The target was a transcriptional regulator from Actinomycetota, possibly a single domain of it.

Target sequence: MVADDLIIGVDDGVVTRAGEPISLSRTEFRLLVELAVSEGRICSREHLLDRVWGYGYFGDSRIVDVHIRRLRTRVEADPANPRYVVTARGLGYRLAI

Starting antibody Fv, numbered sequentially along each chain: VH: QVQLQQSDAELVKPGASVKISCKASGYTFTSYAMHWAKQKPEQGLEWIGYINPRYDITKYNEKFKGKATLTADKSSSTAYMQLNSLTSEDSAVYFCKRAGSDHWGQGTTLTVSS VL: DIQMTQSPASLSVSVGETVTITCRASENIDDMLAWYQQKQGKSPQLLVYAADALEDGVPSRFSGSGSGTQYSLKINSLQSEDFGSYYCQHGYSEPYTFGGGTRLEIK

All structures and binding outcomes here were predicted by a model, not measured.

The first step was light M32L, in CDR-L1, where methionine lay against target T27 and W53. With leucine in place, the binder was predicted to bind better, and it became the parent. Leucine kept target W53 but left T27, and the salt bridge from light D31 to target R70 disappeared. The contacts did not explain the gain, though a less flexible side chain may cost less to immobilize.

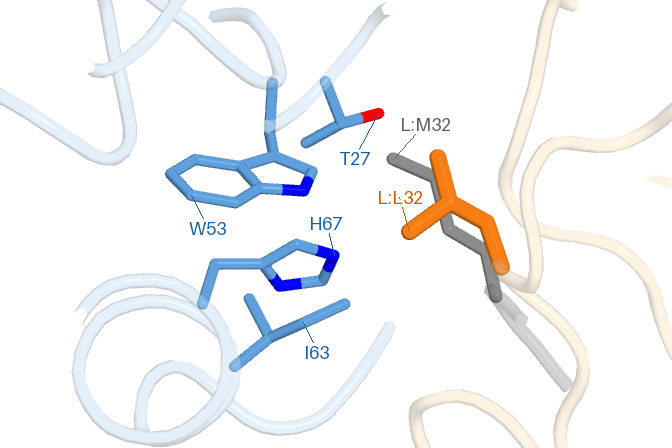
Light M32L near target T27, W53, I63 and H67, with the old side chain gray, the new one orange and the target blue. These views use one predicted model apiece and draw its polar contacts as dashes; the text follows the consensus of the predictions, so the two can differ.

Next came heavy N52S, A99F and G100A. Heavy N52 hydrogen-bonded to target Y55, heavy A99 touched target G56, and heavy G100 made backbone hydrogen bonds with target Y57, G59 and S61. Introduced together, the mutations were a large predicted setback. No reliable binding arrangement emerged, so new contacts could not be read; crowding at CDR-H3 was one possibility.

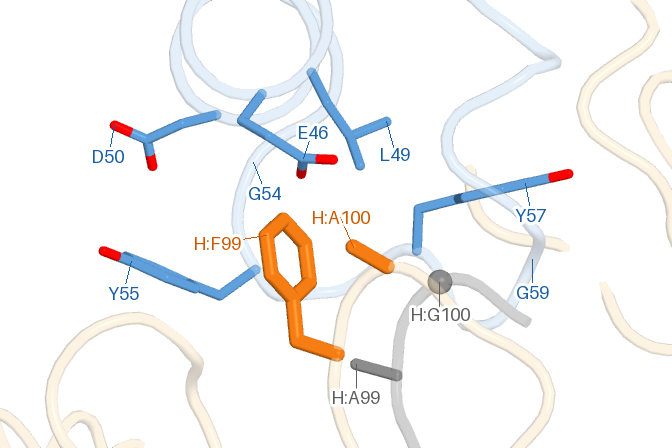
Heavy G100A and A99F near target L49, G54, Y55, Y57 and G59.

Heavy Y50Q, heavy K97R and light D30G followed. Their original residues respectively touched target Y55, held target F58, and hydrogen-bonded to target T27. Owing to this combination, the modelled complex weakened greatly. Arginine preserved lysine's contacts, but glutamine only grazed target G56 and glycine made no lasting contact. Those losses probably outweighed new bonds elsewhere to target Y55 and R70.

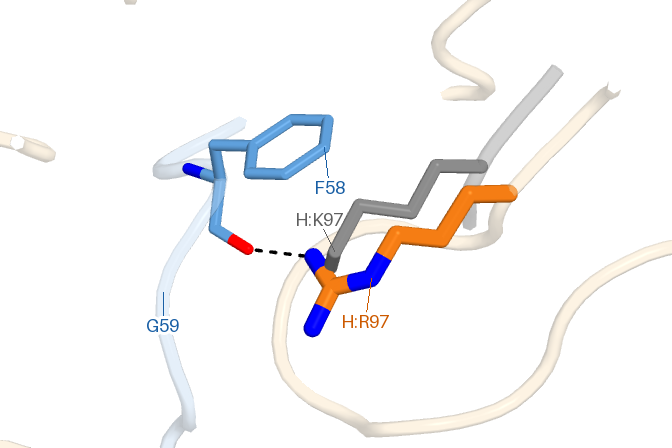
Heavy K97R beside target F58 and G59.

Heavy A99M then changed only the alanine against target G56. Computationally, this binder bound less favorably than the parent. Methionine touched target Y55 instead, and several contacts appeared elsewhere, without rescuing the design. A small side chain probably suited the close approach to the target's backbone.

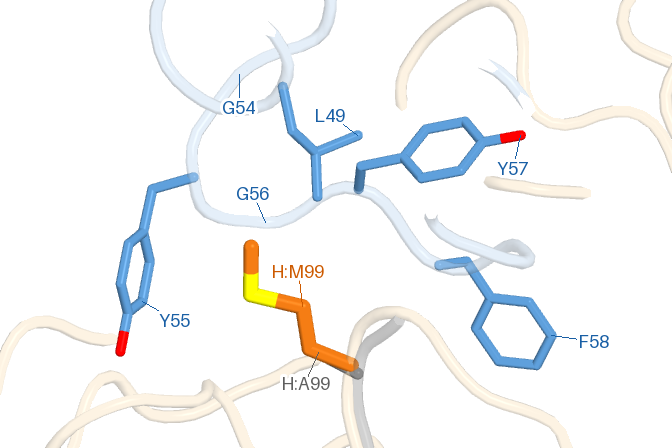
Heavy A99M beside target G54, Y55, G56, Y57 and F58.

The next step paired heavy G100N with light G91L. The heavy glycine bonded to the target's backbone, while the light glycine, in CDR-L3, just brushed target Y57. With both mutations in place, predicted binding improved, and they were carried forward. Asparagine retained the backbone pairing, reached target L49 and added a hydrogen bond to the backbone of target Y57. Leucine nestled against target Y57 and F58. Either the polar bond or the extra hydrophobic burial could have helped.

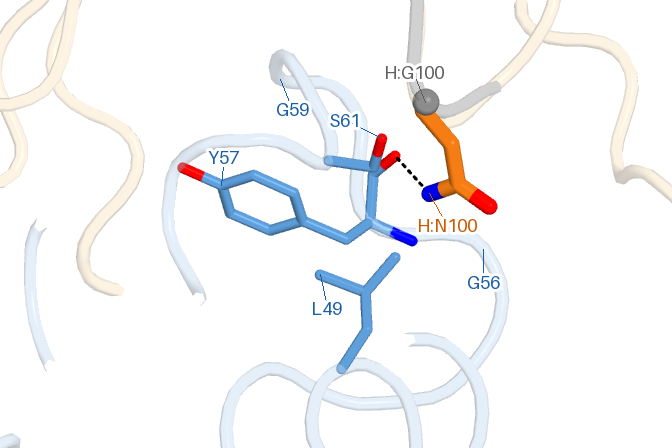
Heavy G100N among target L49, G56, Y57, G59 and S61.

Light D31Y replaced an aspartate that by then hardly reached target R70. In this binder, it was a predicted setback. Tyrosine lay against target S25, which perhaps did not make up for removing a negative charge near the target's arginine.

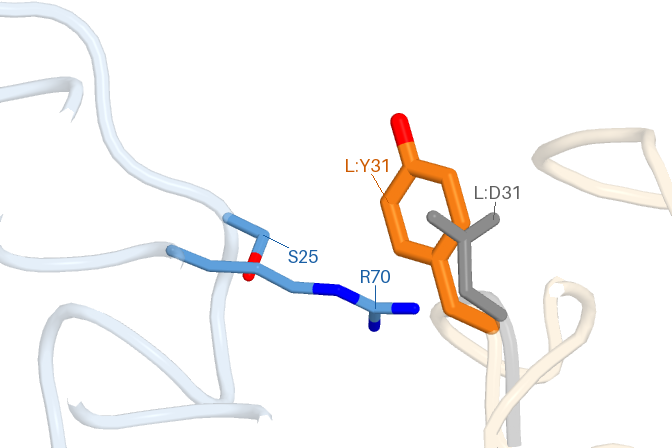
Light D31Y with target S25 and R70.

Heavy R54K altered a CDR-H2 residue with no persistent target contact. After the mutation, the modelled complex held about as well as before, and the parent was retained. Lysine made no persistent contact either, as might be expected of a charge-preserving swap away from the target.

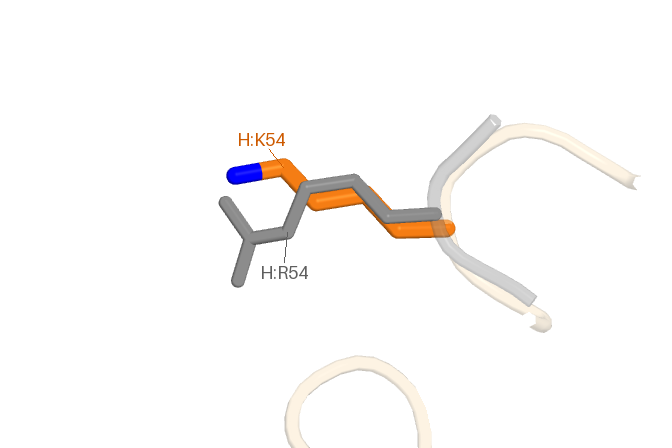
Heavy R54K, with no target residue near enough to draw.

Light D30S and Y92N changed two residues touching target R26; the aspartate also hydrogen-bonded to target T27. Computationally, the double mutant compared unfavorably with the parent. Serine only skimmed target R26 and asparagine lost contact, so the smaller side chains probably left this edge of the interface poorly held.

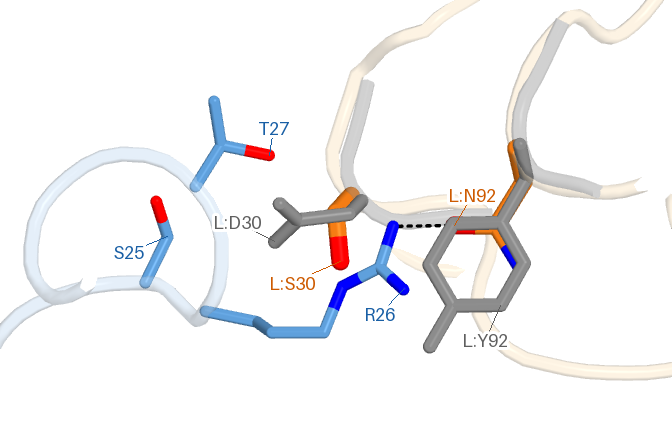
Light D30S and Y92N near target S25, R26 and T27.

Heavy H35T, heavy R98F and light L32F came next. Heavy H35 bonded to the backbone of target G56 and touched target F58, heavy R98 grazed that same ring, and light L32 now contacted target I63. With these in place, the binder was predicted to bind far worse. Light F32 reached target T27, W53, Y57 and H67, but neither new heavy residue held contact. The binder shifted, separating heavy A33 from target Y55 and heavy W47 from target F58. Losing the grip on these rings plausibly outweighed the additions.

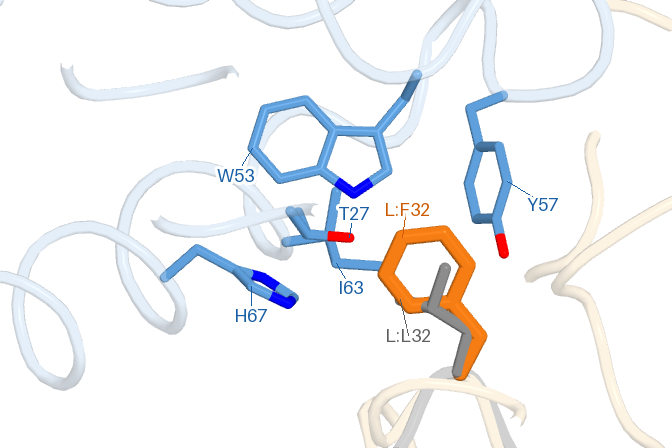
Light L32F among target T27, W53, Y57, I63 and H67.

Heavy S101Y and light L91F replaced a serine skimming target F58, G59 and D60 and the leucine against target Y57 and F58. Introduced together, they were a major setback for predicted binding. Tyrosine met target Y57, D60 and I63, while phenylalanine kept target Y57 but lost F58. The binder moved, and heavy A33 again left target Y55. The larger rings may not have fitted the original arrangement.

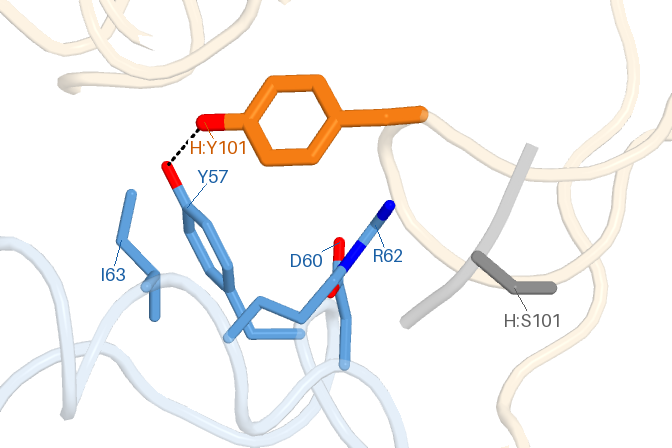
Heavy S101Y near target Y57, D60, R62 and I63, with the old binder overlaid on the new pose.

Heavy N52M, heavy K97V and light D56Q replaced polar partners of target Y55, F58 and R62, respectively. Owing to these mutations, the predicted complex weakened sharply. None of the replacements kept a stable contact, and heavy A33 and A99 lost theirs too. The likely cost lay in side chains unable to supply the original hydrogen bonds and salt bridge.

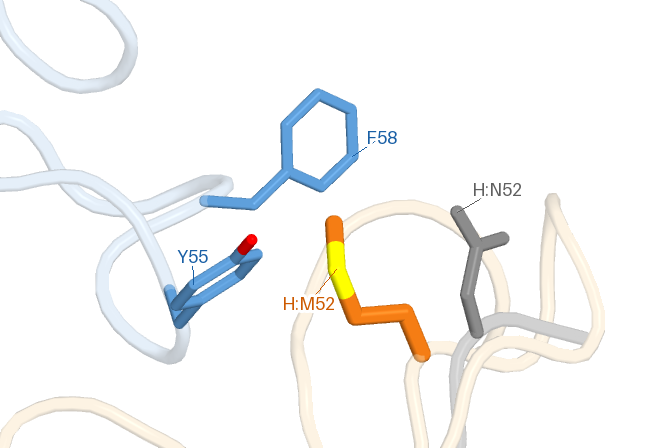
Heavy N52M near target Y55 and F58.

The following step combined light A53V, E55D and E94L. Light A53 just reached target V66, light E55 formed a salt bridge with target R62 while near the like-charged D60, and light E94 had no regular partner. Computationally, this binder bound more favorably and became the parent. Valine settled against target V66, aspartate kept both charge interactions, and leucine made no steady contact. Although light Y49 left target D60, the closer hydrophobic fit offered a plausible reason, but no mutation was tested alone.

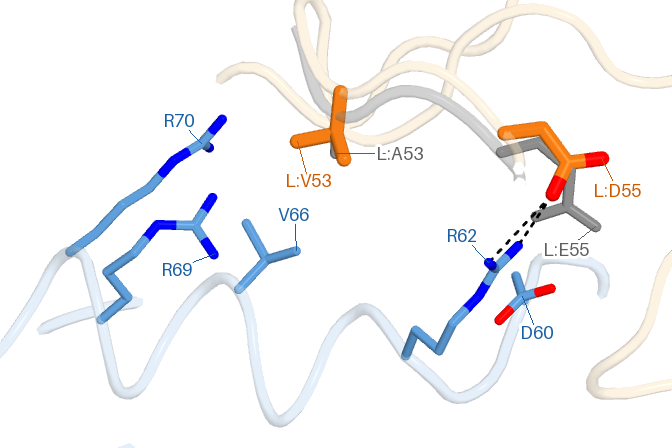
Light E55D and A53V near target D60, R62, V66, R69 and R70.

Heavy Y50F and S101P changed the tyrosine against target Y55 and the serine skirting target F58 to D60. With this pair in place, the binder was expected to bind worse. Phenylalanine touched target Y55 and G56, and proline touched target R62. However, heavy A33 traded target Y55 for G56 and F58, and heavy H35 lost target F58. Proline's rigid backbone may have disturbed the fit, though the missing hydroxyl could also have mattered.

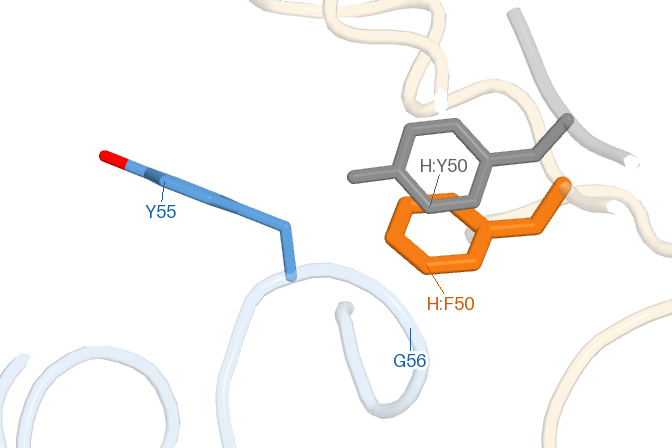
Heavy Y50F beside target Y55 and G56.

Light Y49I and V53D altered a framework tyrosine against target R62, I63 and V66, and the valine against target V66. Introduced together, they were a neutral change for predicted binding, and the parent stayed. Isoleucine contacted target D60, R62 and I63; aspartate kept target V66 and formed a salt bridge with R69. The new charge pair may have offset a reduced hydrophobic surface.

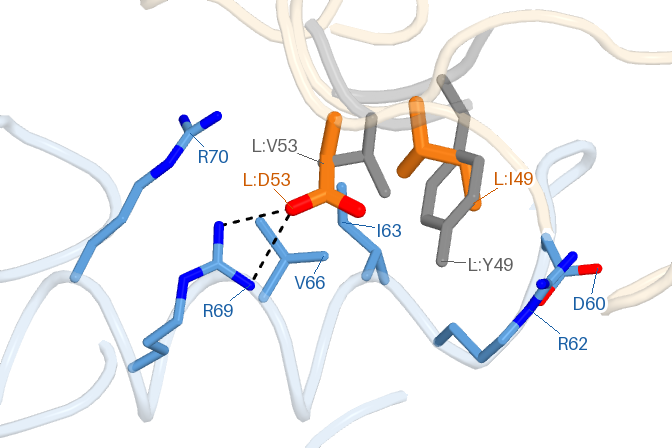
Light Y49I and V53D near target D60, R62, I63, V66, R69 and R70.

Heavy Y50D, light D31I and light D56N replaced, in order, a ring against target Y55, a marginal neighbor of target R70 and a salt-bridge partner of target R62. Owing to the three, the modelled complex became much weaker. Isoleucine gained contact with target H67 and R70, but heavy D50 only grazed target G56 and light N56 scarcely reached target R62. Heavy A33 also lost target Y55. Giving up both the aromatic contact and the charge pair probably dominated.

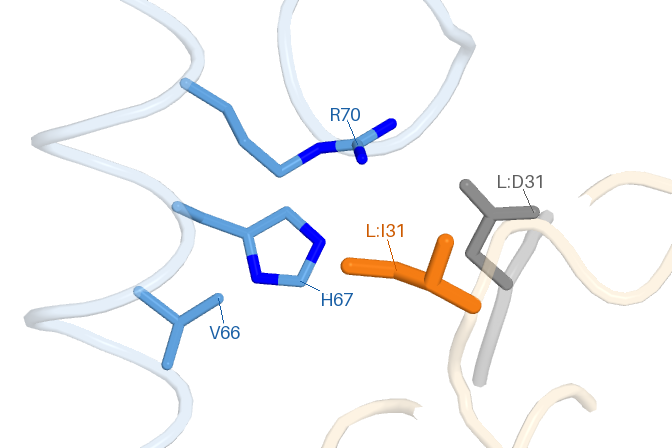
Light D31I near target V66, H67 and R70.

Heavy Y50W and light L32M changed the tyrosine against target Y55 and the leucine against target W53 and I63. Computationally, the binder fared worse than the parent. Tryptophan kept target Y55 and added G56, while methionine exchanged target I63 for Y57. The result agreed with the earlier preference for leucine, although tryptophan's bulk could have contributed.

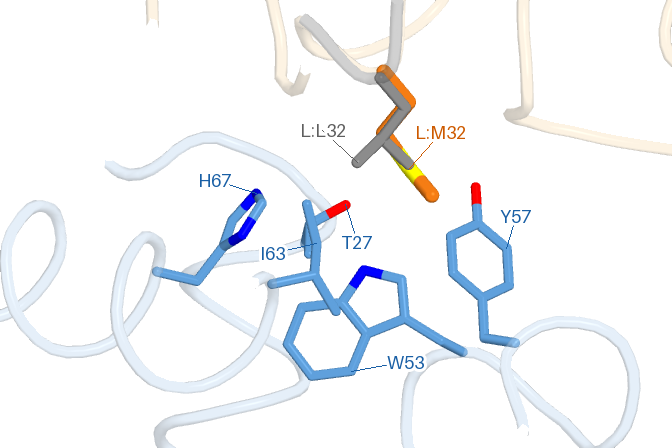
Light L32M among target T27, W53, Y57, I63 and H67.

Heavy A33W and light Y49E replaced the alanine that touched and hydrogen-bonded to target Y55 and the tyrosine covering target R62, I63 and V66. With these in place, predicted binding was far poorer. Tryptophan met target Y55 and G56 but lost the backbone bond, and heavy Y50 and N52 lost target Y55. Glutamate sat beside the negative target D60. Crowding and charge repulsion were both plausible causes.

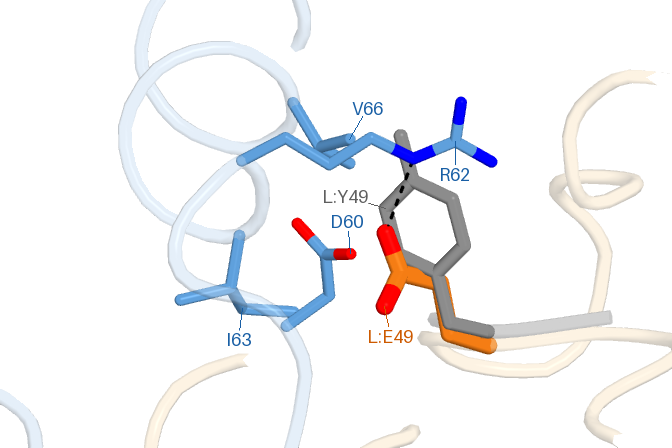
Light Y49E near target D60, R62, I63 and V66.

The best design carried heavy G100N and light M32L, A53V, E55D, G91L and E94L. It was predicted to bind far better than the start, with a confidently modelled interface.

Final sequence: VH: QVQLQQSDAELVKPGASVKISCKASGYTFTSYAMHWAKQKPEQGLEWIGYINPRYDITKYNEKFKGKATLTADKSSSTAYMQLNSLTSEDSAVYFCKRANSDHWGQGTTLTVSS VL: DIQMTQSPASLSVSVGETVTITCRASENIDDLLAWYQQKQGKSPQLLVYAADVLDDGVPSRFSGSGSGTQYSLKINSLQSEDFGSYYCQHLYSLPYTFGGGTRLEIK

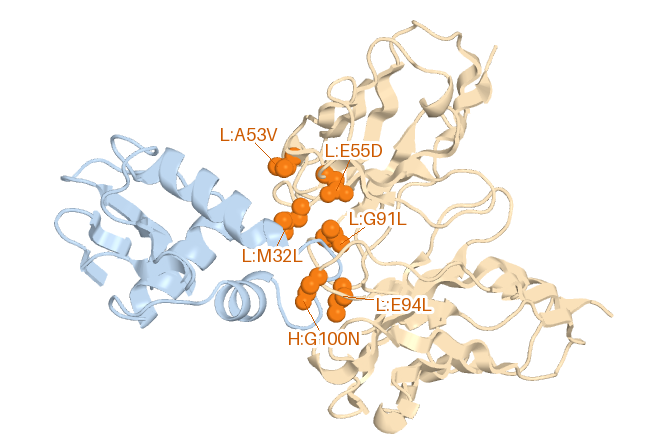
The final complex, with the target pale blue, the binder pale orange and side chains differing from the start as orange spheres.

Overall, the predictions favored a close fit around the target loop from Y55 to D60. Target Y55 was best served by small heavy A33, aromatic heavy Y50 and hydrogen-bonding heavy N52. Target F58 was enclosed by heavy H35, W47, K97 and W104 and light Q89, L91 and Y96. CDR-H3 did best with small heavy A99 beside heavy N100, which paired with the target's backbone.

Along the target's helices, the predictions favored moderate hydrophobic residues at light 32 and 53, with light Y49 covering target I63 and V66, although isoleucine at light 49 with aspartate at 53 did about as well. Acidic light D55 and D56 complemented target R62, light D52 matched target R70, and light D30 and Y92 held target T27 and R26. The changes to avoid, mostly judged in combinations, were added bulk at heavy 33, 99 and 101, further negative charge beside target D60, and trading established hydrogen bonds or salt bridges for contacts elsewhere.